# Mutating a nanobody against a bacterial DUF1036 domain-containing protein

Target, a bacterial DUF1036 domain-containing protein: MLKFVNATTQDIWVSYMFYSPDVCSDEGGNWQAIGWYHMAPGGSTVPYANDLDDVHNRYWCYYAENADRSVVWAGPYSVYAPENGAAFNRCYQIGDTASRIIGMRLFDVGDNDNFTMTLTR

Starting nanobody (both chains numbered sequentially): QVQLVESVGGLVQPGDSLRLSCAASGPNLIILVTAWFRQVPGKEREFVSHIKRDGSTEYADSVEGRFTISRDSAKRTVYLQMNTLAPEDTAAYYCAARDSGDEPTRDPKTYDSWGQGTLVTVSS

All structures and changes in binding described here were computational predictions, and none was checked by experiment.

## Round 1: L29V and R53Y

L29V in CDR1 and R53Y in CDR2 increased predicted affinity over the starting design. R53 had hydrogen-bonded to target Y77 and touched L106. Tyrosine gave up that bond but lay against target Y59 as well as L106, and an aromatic ring may have suited this largely nonpolar strand surface better than a charged group. Position 29 remained marginal, brushing target Y92 and Q93 in addition to Y77. The pair became the reference.

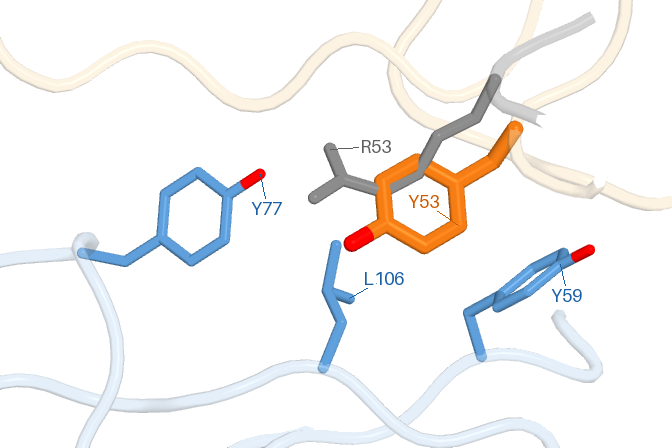
R53Y beside target Y59, Y77 and L106, with the old side chain gray, the new one orange and target residues blue. Here and below, any dashes link polar atoms that lie close in one sampled model; the discussion ignores those that don't recur across predictions.

## Round 2: D99F and S100L

With D99F and S100L in CDR3, predicted affinity decreased sharply. D99 had hydrogen-bonded to target N30 through its side chain and to W31 and N57 through its backbone, while S100 rested on target Y19. The variant could not be placed reliably on the target. Phenylalanine cannot reproduce a carboxylate's hydrogen bonds, a plausible cause, although leucine may have contributed. The reference was kept.

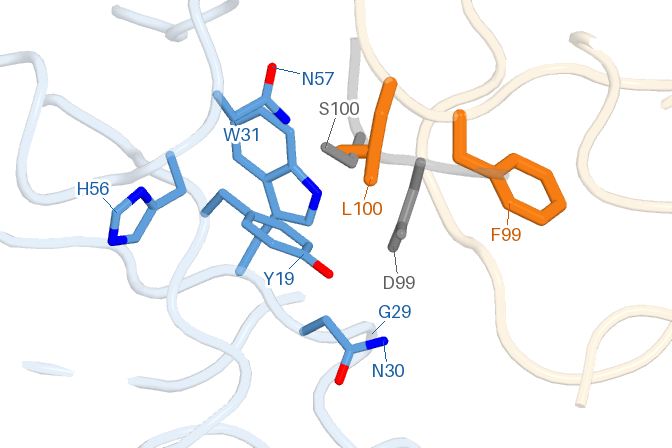
D99F and S100L with target Y19, N30, W31 and N57.

## Round 3: N28T and S100A

N28T in CDR1, combined with S100A, produced a large decrease in predicted affinity. N28 had made hydrogen bonds with target Y92, Q93 and the backbone of S78. The shorter threonine might have disturbed that network, while alanine removed the hydroxyl beside target Y19. With no trustworthy model of the complex, neither effect could be established, and the pair was dropped.

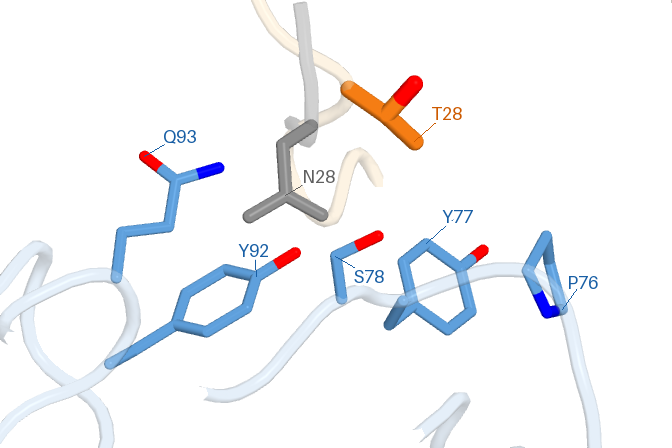
N28T near target S78, Y92 and Q93.

## Round 4: V29Y and L32K

The CDR1 pair V29Y and L32K decreased predicted affinity steeply and was discarded. V29 had only grazed the target, but L32 had nestled among target W31, Y59 and L106. No dependable binding mode emerged. Burying a lysine charge in that hydrophobic patch was a likely penalty, though the bulkier residue at 29 could also have interfered.

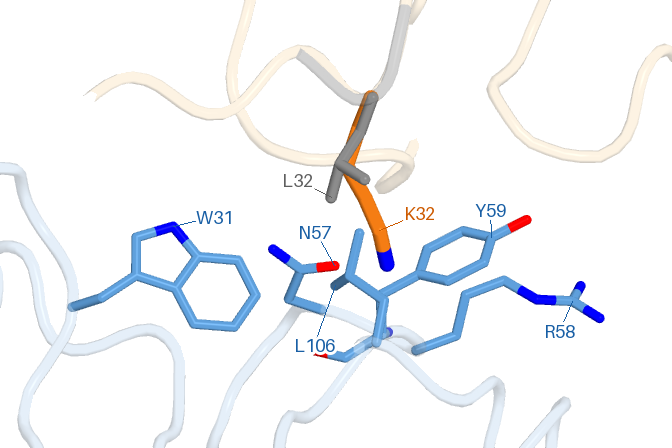
L32K overlaid on the reference pose, with target W31, Y59 and L106.

## Round 5: V29I and L32G

Predicted affinity decreased greatly with V29I and L32G, leaving the reference unchanged. The placement of the nanobody was again uncertain. Isoleucine was a modest change at a peripheral position, whereas glycine removed the whole side chain that had met target W31, Y59 and L106. Together with round 4, this suggested a need for nonpolar bulk at 32.

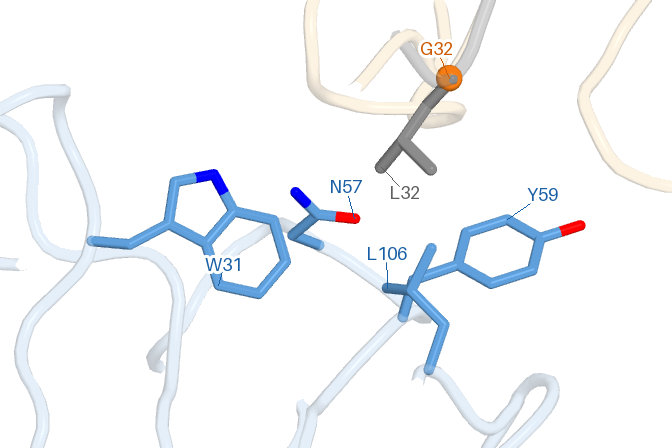
L32G superimposed on the reference pose, near target W31, Y59 and L106.

## Round 6: N28T and V29L

N28T with V29L gave a large decrease in predicted affinity. T28 leaned on target Y77 and kept a backbone hydrogen bond to Y92, but lost asparagine's other bonds to S78, Y92 and Q93. L29 skimmed the same residues as valine, and binder D102 lost contact with target H56. The polar contacts may have been lost without enough compensation elsewhere. Neither mutation was kept.

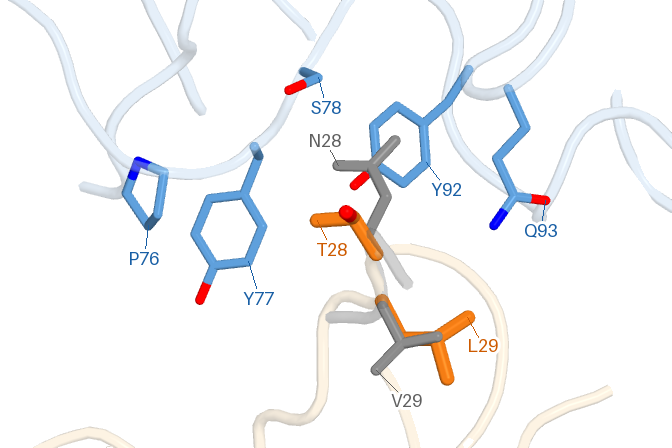
N28T and V29L alongside target Y77, S78, Y92 and Q93.

## Round 7: D54V and D102T

D54V in CDR2 and D102T in CDR3 decreased predicted affinity. Valine turned a glancing contact with target Y59 into a fuller one. Threonine retained aspartate's hydrogen bonds to the target backbone at N57 and R58 and added one at H56, though it no longer rested against N57. These contacts did not readily explain the decrease. The reference stood.

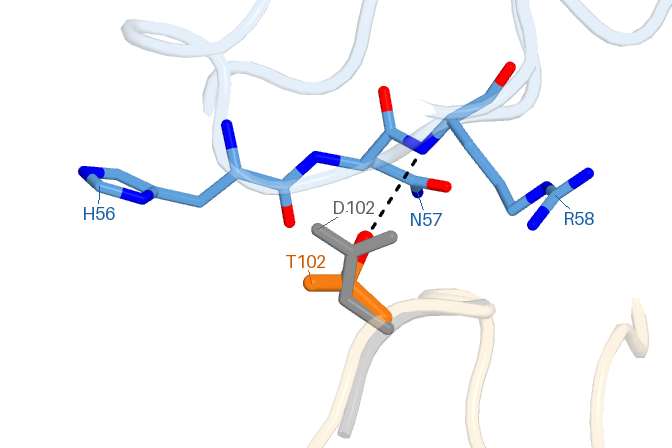
D102T beside target H56, N57 and R58.

## Round 8: N28K and D99N

Predicted affinity decreased sharply for N28K with D99N, and the pair was set aside. The complex could not be modelled with confidence. Lysine put a long, charged side chain where asparagine had bonded to target S78 and Y92. At 99, asparagine preserved the size of aspartate but replaced an acceptor oxygen with a donor group, possibly upsetting the bond to target N30.

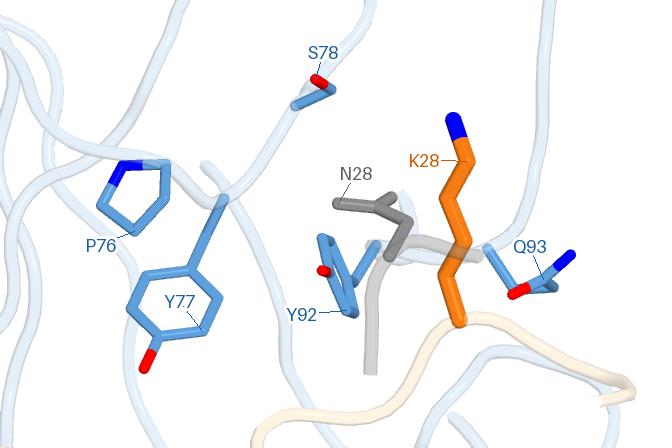
N28K with target S78, Y92 and Q93.

## Round 9: I30Y, Y53L, D54S and D102T

Combining I30Y, Y53L, D54S and D102T brought a large decrease in predicted affinity, so the reference remained. No credible bound arrangement was found. Binder I30 had fitted among target W31, Y77 and Y92, where tyrosine may have been too large. Leucine at 53 also removed the ring beside target Y59 and L106. With 54 and 102 changing too, no single cause could be assigned.

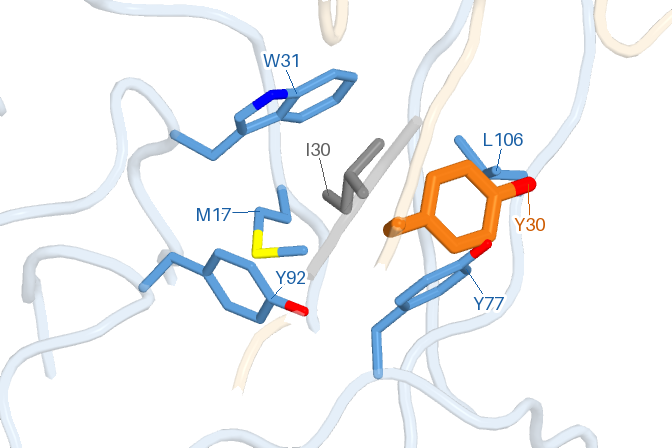
I30Y laid onto the reference pose, among target W31, Y77, Y92 and L106.

## Round 10: N28T and G101F

N28T together with G101F in CDR3 increased predicted affinity and became the reference. G101 had offered only a backbone hydrogen bond to target N57. Phenylalanine lost that bond but lay against target R58 and Y59, whose side chains offer broad surfaces for a ring. T28 traded asparagine's hydrogen bonds for contact with target P76 and Y77. Binder I30 reached target L106, while D102 loosened from H56 and N57.

Because N28T had accompanied large decreases in rounds 3 and 6, the new ring was the likelier source of the gain, although it was not tested alone.

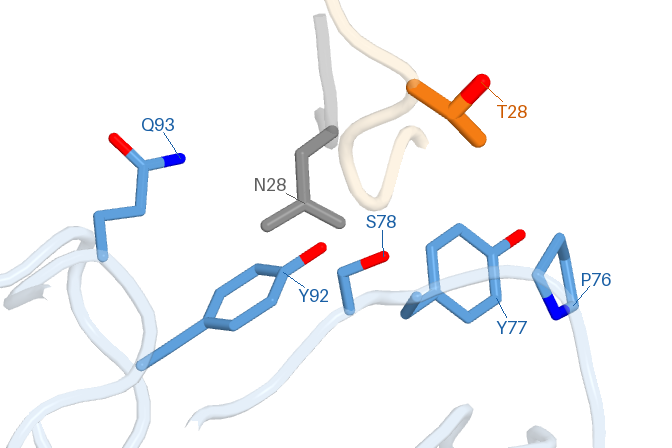
N28T next to target P76, Y77, S78 and Y92.

## Round 11: S100V and P108E

S100V and P108E in CDR3 left predicted affinity essentially unchanged. Valine kept serine's contact with target Y19 and also reached N57, while position 108 made no lasting contact in either form. Binder F101 and D102 gained hydrogen bonds with target N57, and D99 sat less closely against N30. The extra contacts brought no net benefit, and the reference was retained.

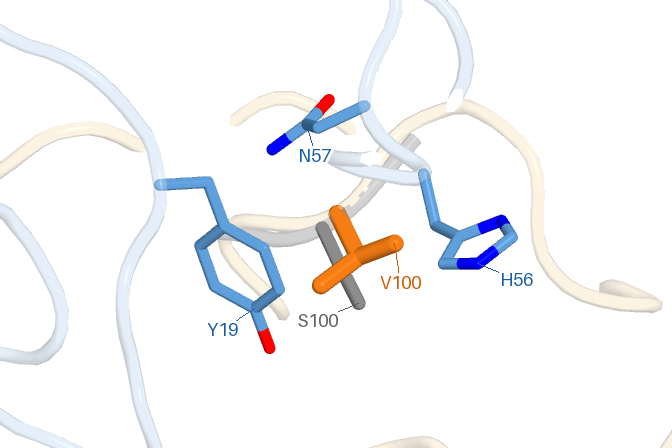
S100V with target Y19, H56 and N57.

## Round 12: T28E and I30L

The CDR1 mutations T28E and I30L decreased predicted affinity steeply and were not carried forward. The model gave no reliable orientation for the nanobody. Glutamate introduced a charge where threonine had touched target P76 and Y77. Leucine matched isoleucine in size but branches differently, which might have spoiled the fit among target W31, Y77, Y92 and L106. Either could have been responsible.

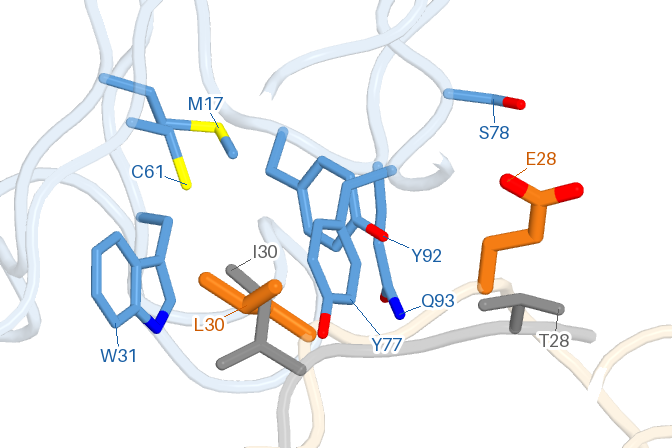
T28E and I30L near target W31, Y77, Y92 and Q93.

## Round 13: S100V and P104A

Predicted affinity held about level with S100V and P104A. Valine again met target Y19 and N57, and CDR3 position 104 had no persistent contact before or after. F101 gained a backbone hydrogen bond to target N57, but binder T28, I30 and D99 eased away from target P76, L106 and N30, respectively. Gains and losses may have cancelled. The round 10 design remained the reference.

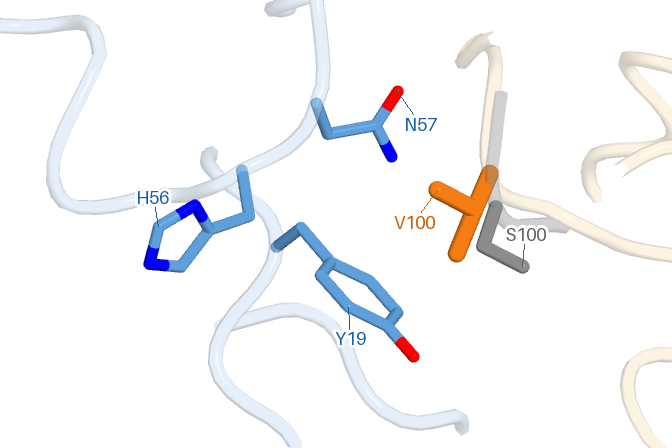
S100V beside target Y19 and N57.

## Round 14: D99S and D102P

D99S with D102P caused a large decrease in predicted affinity and was discarded. D99 had been hydrogen-bonded to target N30, W31 and N57, whereas D102 only skirted target H56, N57 and R58. The variant had no convincing docked structure. Serine may have been too short to sustain the side-chain bonds, and proline could have distorted CDR3. Every replacement of D99 had accompanied a steep predicted loss, though always alongside another mutation.

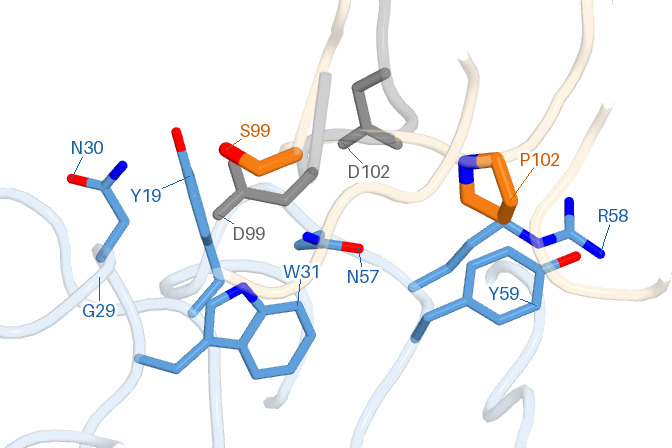
D99S and D102P with target N30, W31, N57 and R58.

## Round 15: V29M and F101H

V29M and F101H decreased predicted affinity, and the reference was kept. Histidine still lay against target R58 and Y59, but its smaller, more polar ring may have covered them less well. Methionine brushed only target Y77. Binder T28 lost contact with target P76, and L32 with W31, so a less snug CDR1 was another possible cause.

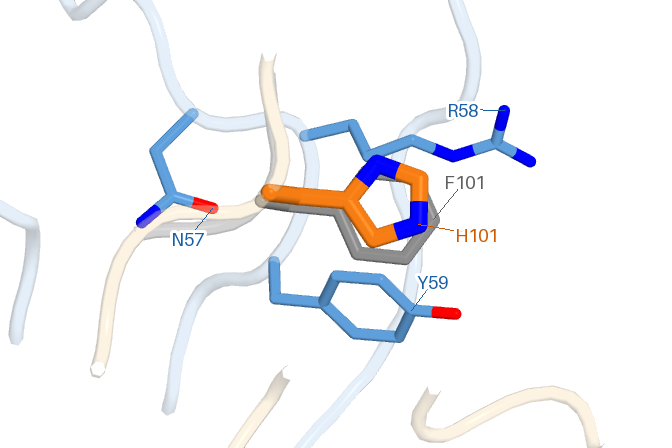
F101H against target R58 and Y59.

## Round 16: E58G, S100V, E103D and P108E

Predicted affinity increased with E58G in CDR2 and S100V, E103D and P108E in CDR3. Of these binder positions, only 100 consistently touched the target, at Y19 as before. F101 gained a backbone hydrogen bond to target N57, and D102 settled against N57 and bonded to the backbone of R58. Binder I30 lost contact with target L106, and D99 sat less closely against N30.

Since S100V with P108E had been neutral in round 11, the gain appeared to require E58G, E103D or both, perhaps through loop shape or charge. All four mutations entered the reference.

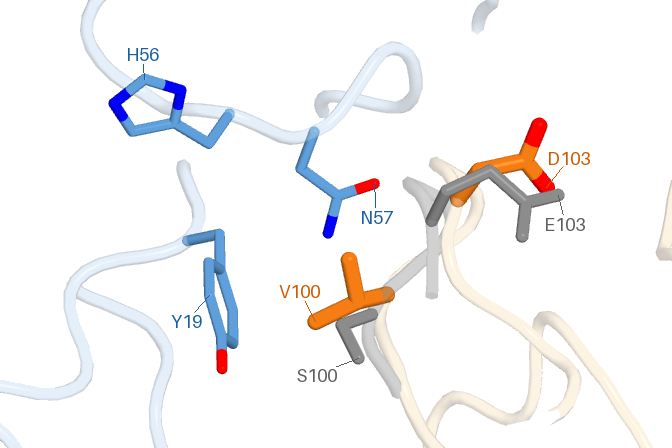
S100V and E103D with target Y19, H56 and N57.

## Round 17: V100S and F101G

V100S and F101G, both returns to starting residues, decreased predicted affinity. Serine still touched target Y19, but glycine lost the contacts with R58 and Y59 and only grazed N57. Binder D102 gained contact with target H56 and a bond to the N57 backbone without making up the difference. Given that serine and valine had behaved alike in rounds 11 and 13, the missing ring was the probable cause. The reference was unchanged.

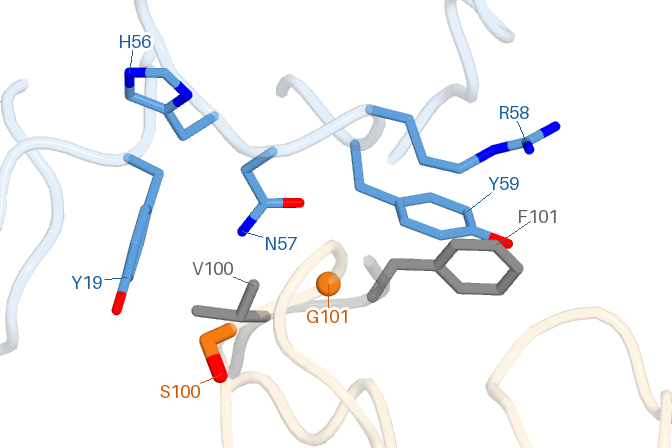
V100S and F101G near target Y19, N57, R58 and Y59.

## Round 18: I30W and D102N

With I30W and D102N, predicted affinity decreased sharply. Tryptophan kept contact with target W31 and Y77 and reached M17 and L106, but left Y92. The nanobody shifted, and its L32 lost contact with target W31 and L106, suggesting that the large ring had displaced it. N102 preserved aspartate's contacts and removed a negative charge near target D111, yet any benefit was outweighed. The pair was dropped.

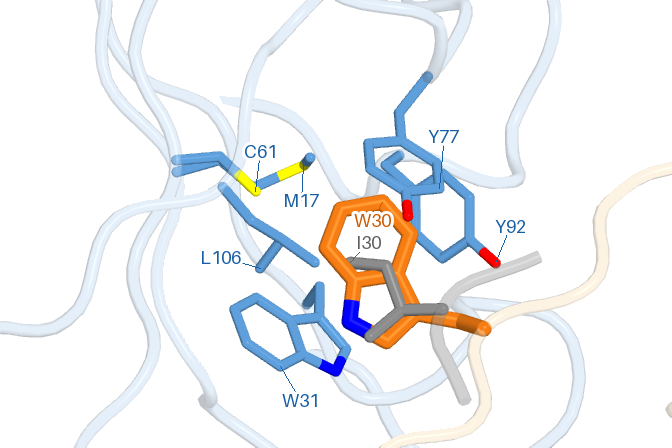
I30W among target M17, W31, Y77, Y92 and L106.

## The final design and what the target favored

The round 16 design was the best overall, with a confidently modelled interface and a large increase in predicted affinity over the start. It carried N28T, L29V, R53Y, E58G, S100V, G101F, E103D and P108E.

Final nanobody: QVQLVESVGGLVQPGDSLRLSCAASGPTVIILVTAWFRQVPGKEREFVSHIKYDGSTGYADSVEGRFTISRDSAKRTVYLQMNTLAPEDTAAYYCAARDVFDDPTRDEKTYDSWGQGTLVTVSS

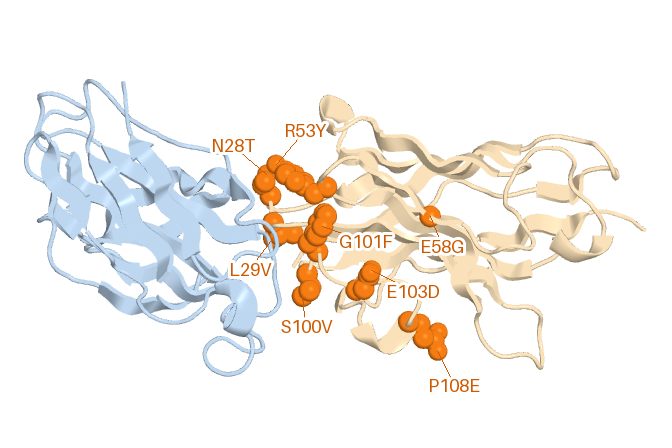
The final complex, with the target pale blue, the nanobody pale orange and side chains that differ from the start as orange spheres.

The predictions favored a close nonpolar fit over target W31, Y59, Y77, Y92 and L106, supplied by binder I30 and L32, with aromatic residues at 53 and 101 both meeting target Y59. They also favored aspartate at binder 99, hydrogen-bonded to target N30 and W31, supported by D112 at N30 and by CDR3 bonds to N57 and R58. Serine or valine served at binder 100, and valine at 29. Asparagine or threonine could occupy 28, although threonine appeared in an improvement only alongside F101.

Since mutations always came in groups, the cautions were inferences. The predictions argued against large rings or altered branching at binder 30, charge or lost bulk at 32, charged residues at 28, replacing D99, and shrinking the ring at 101.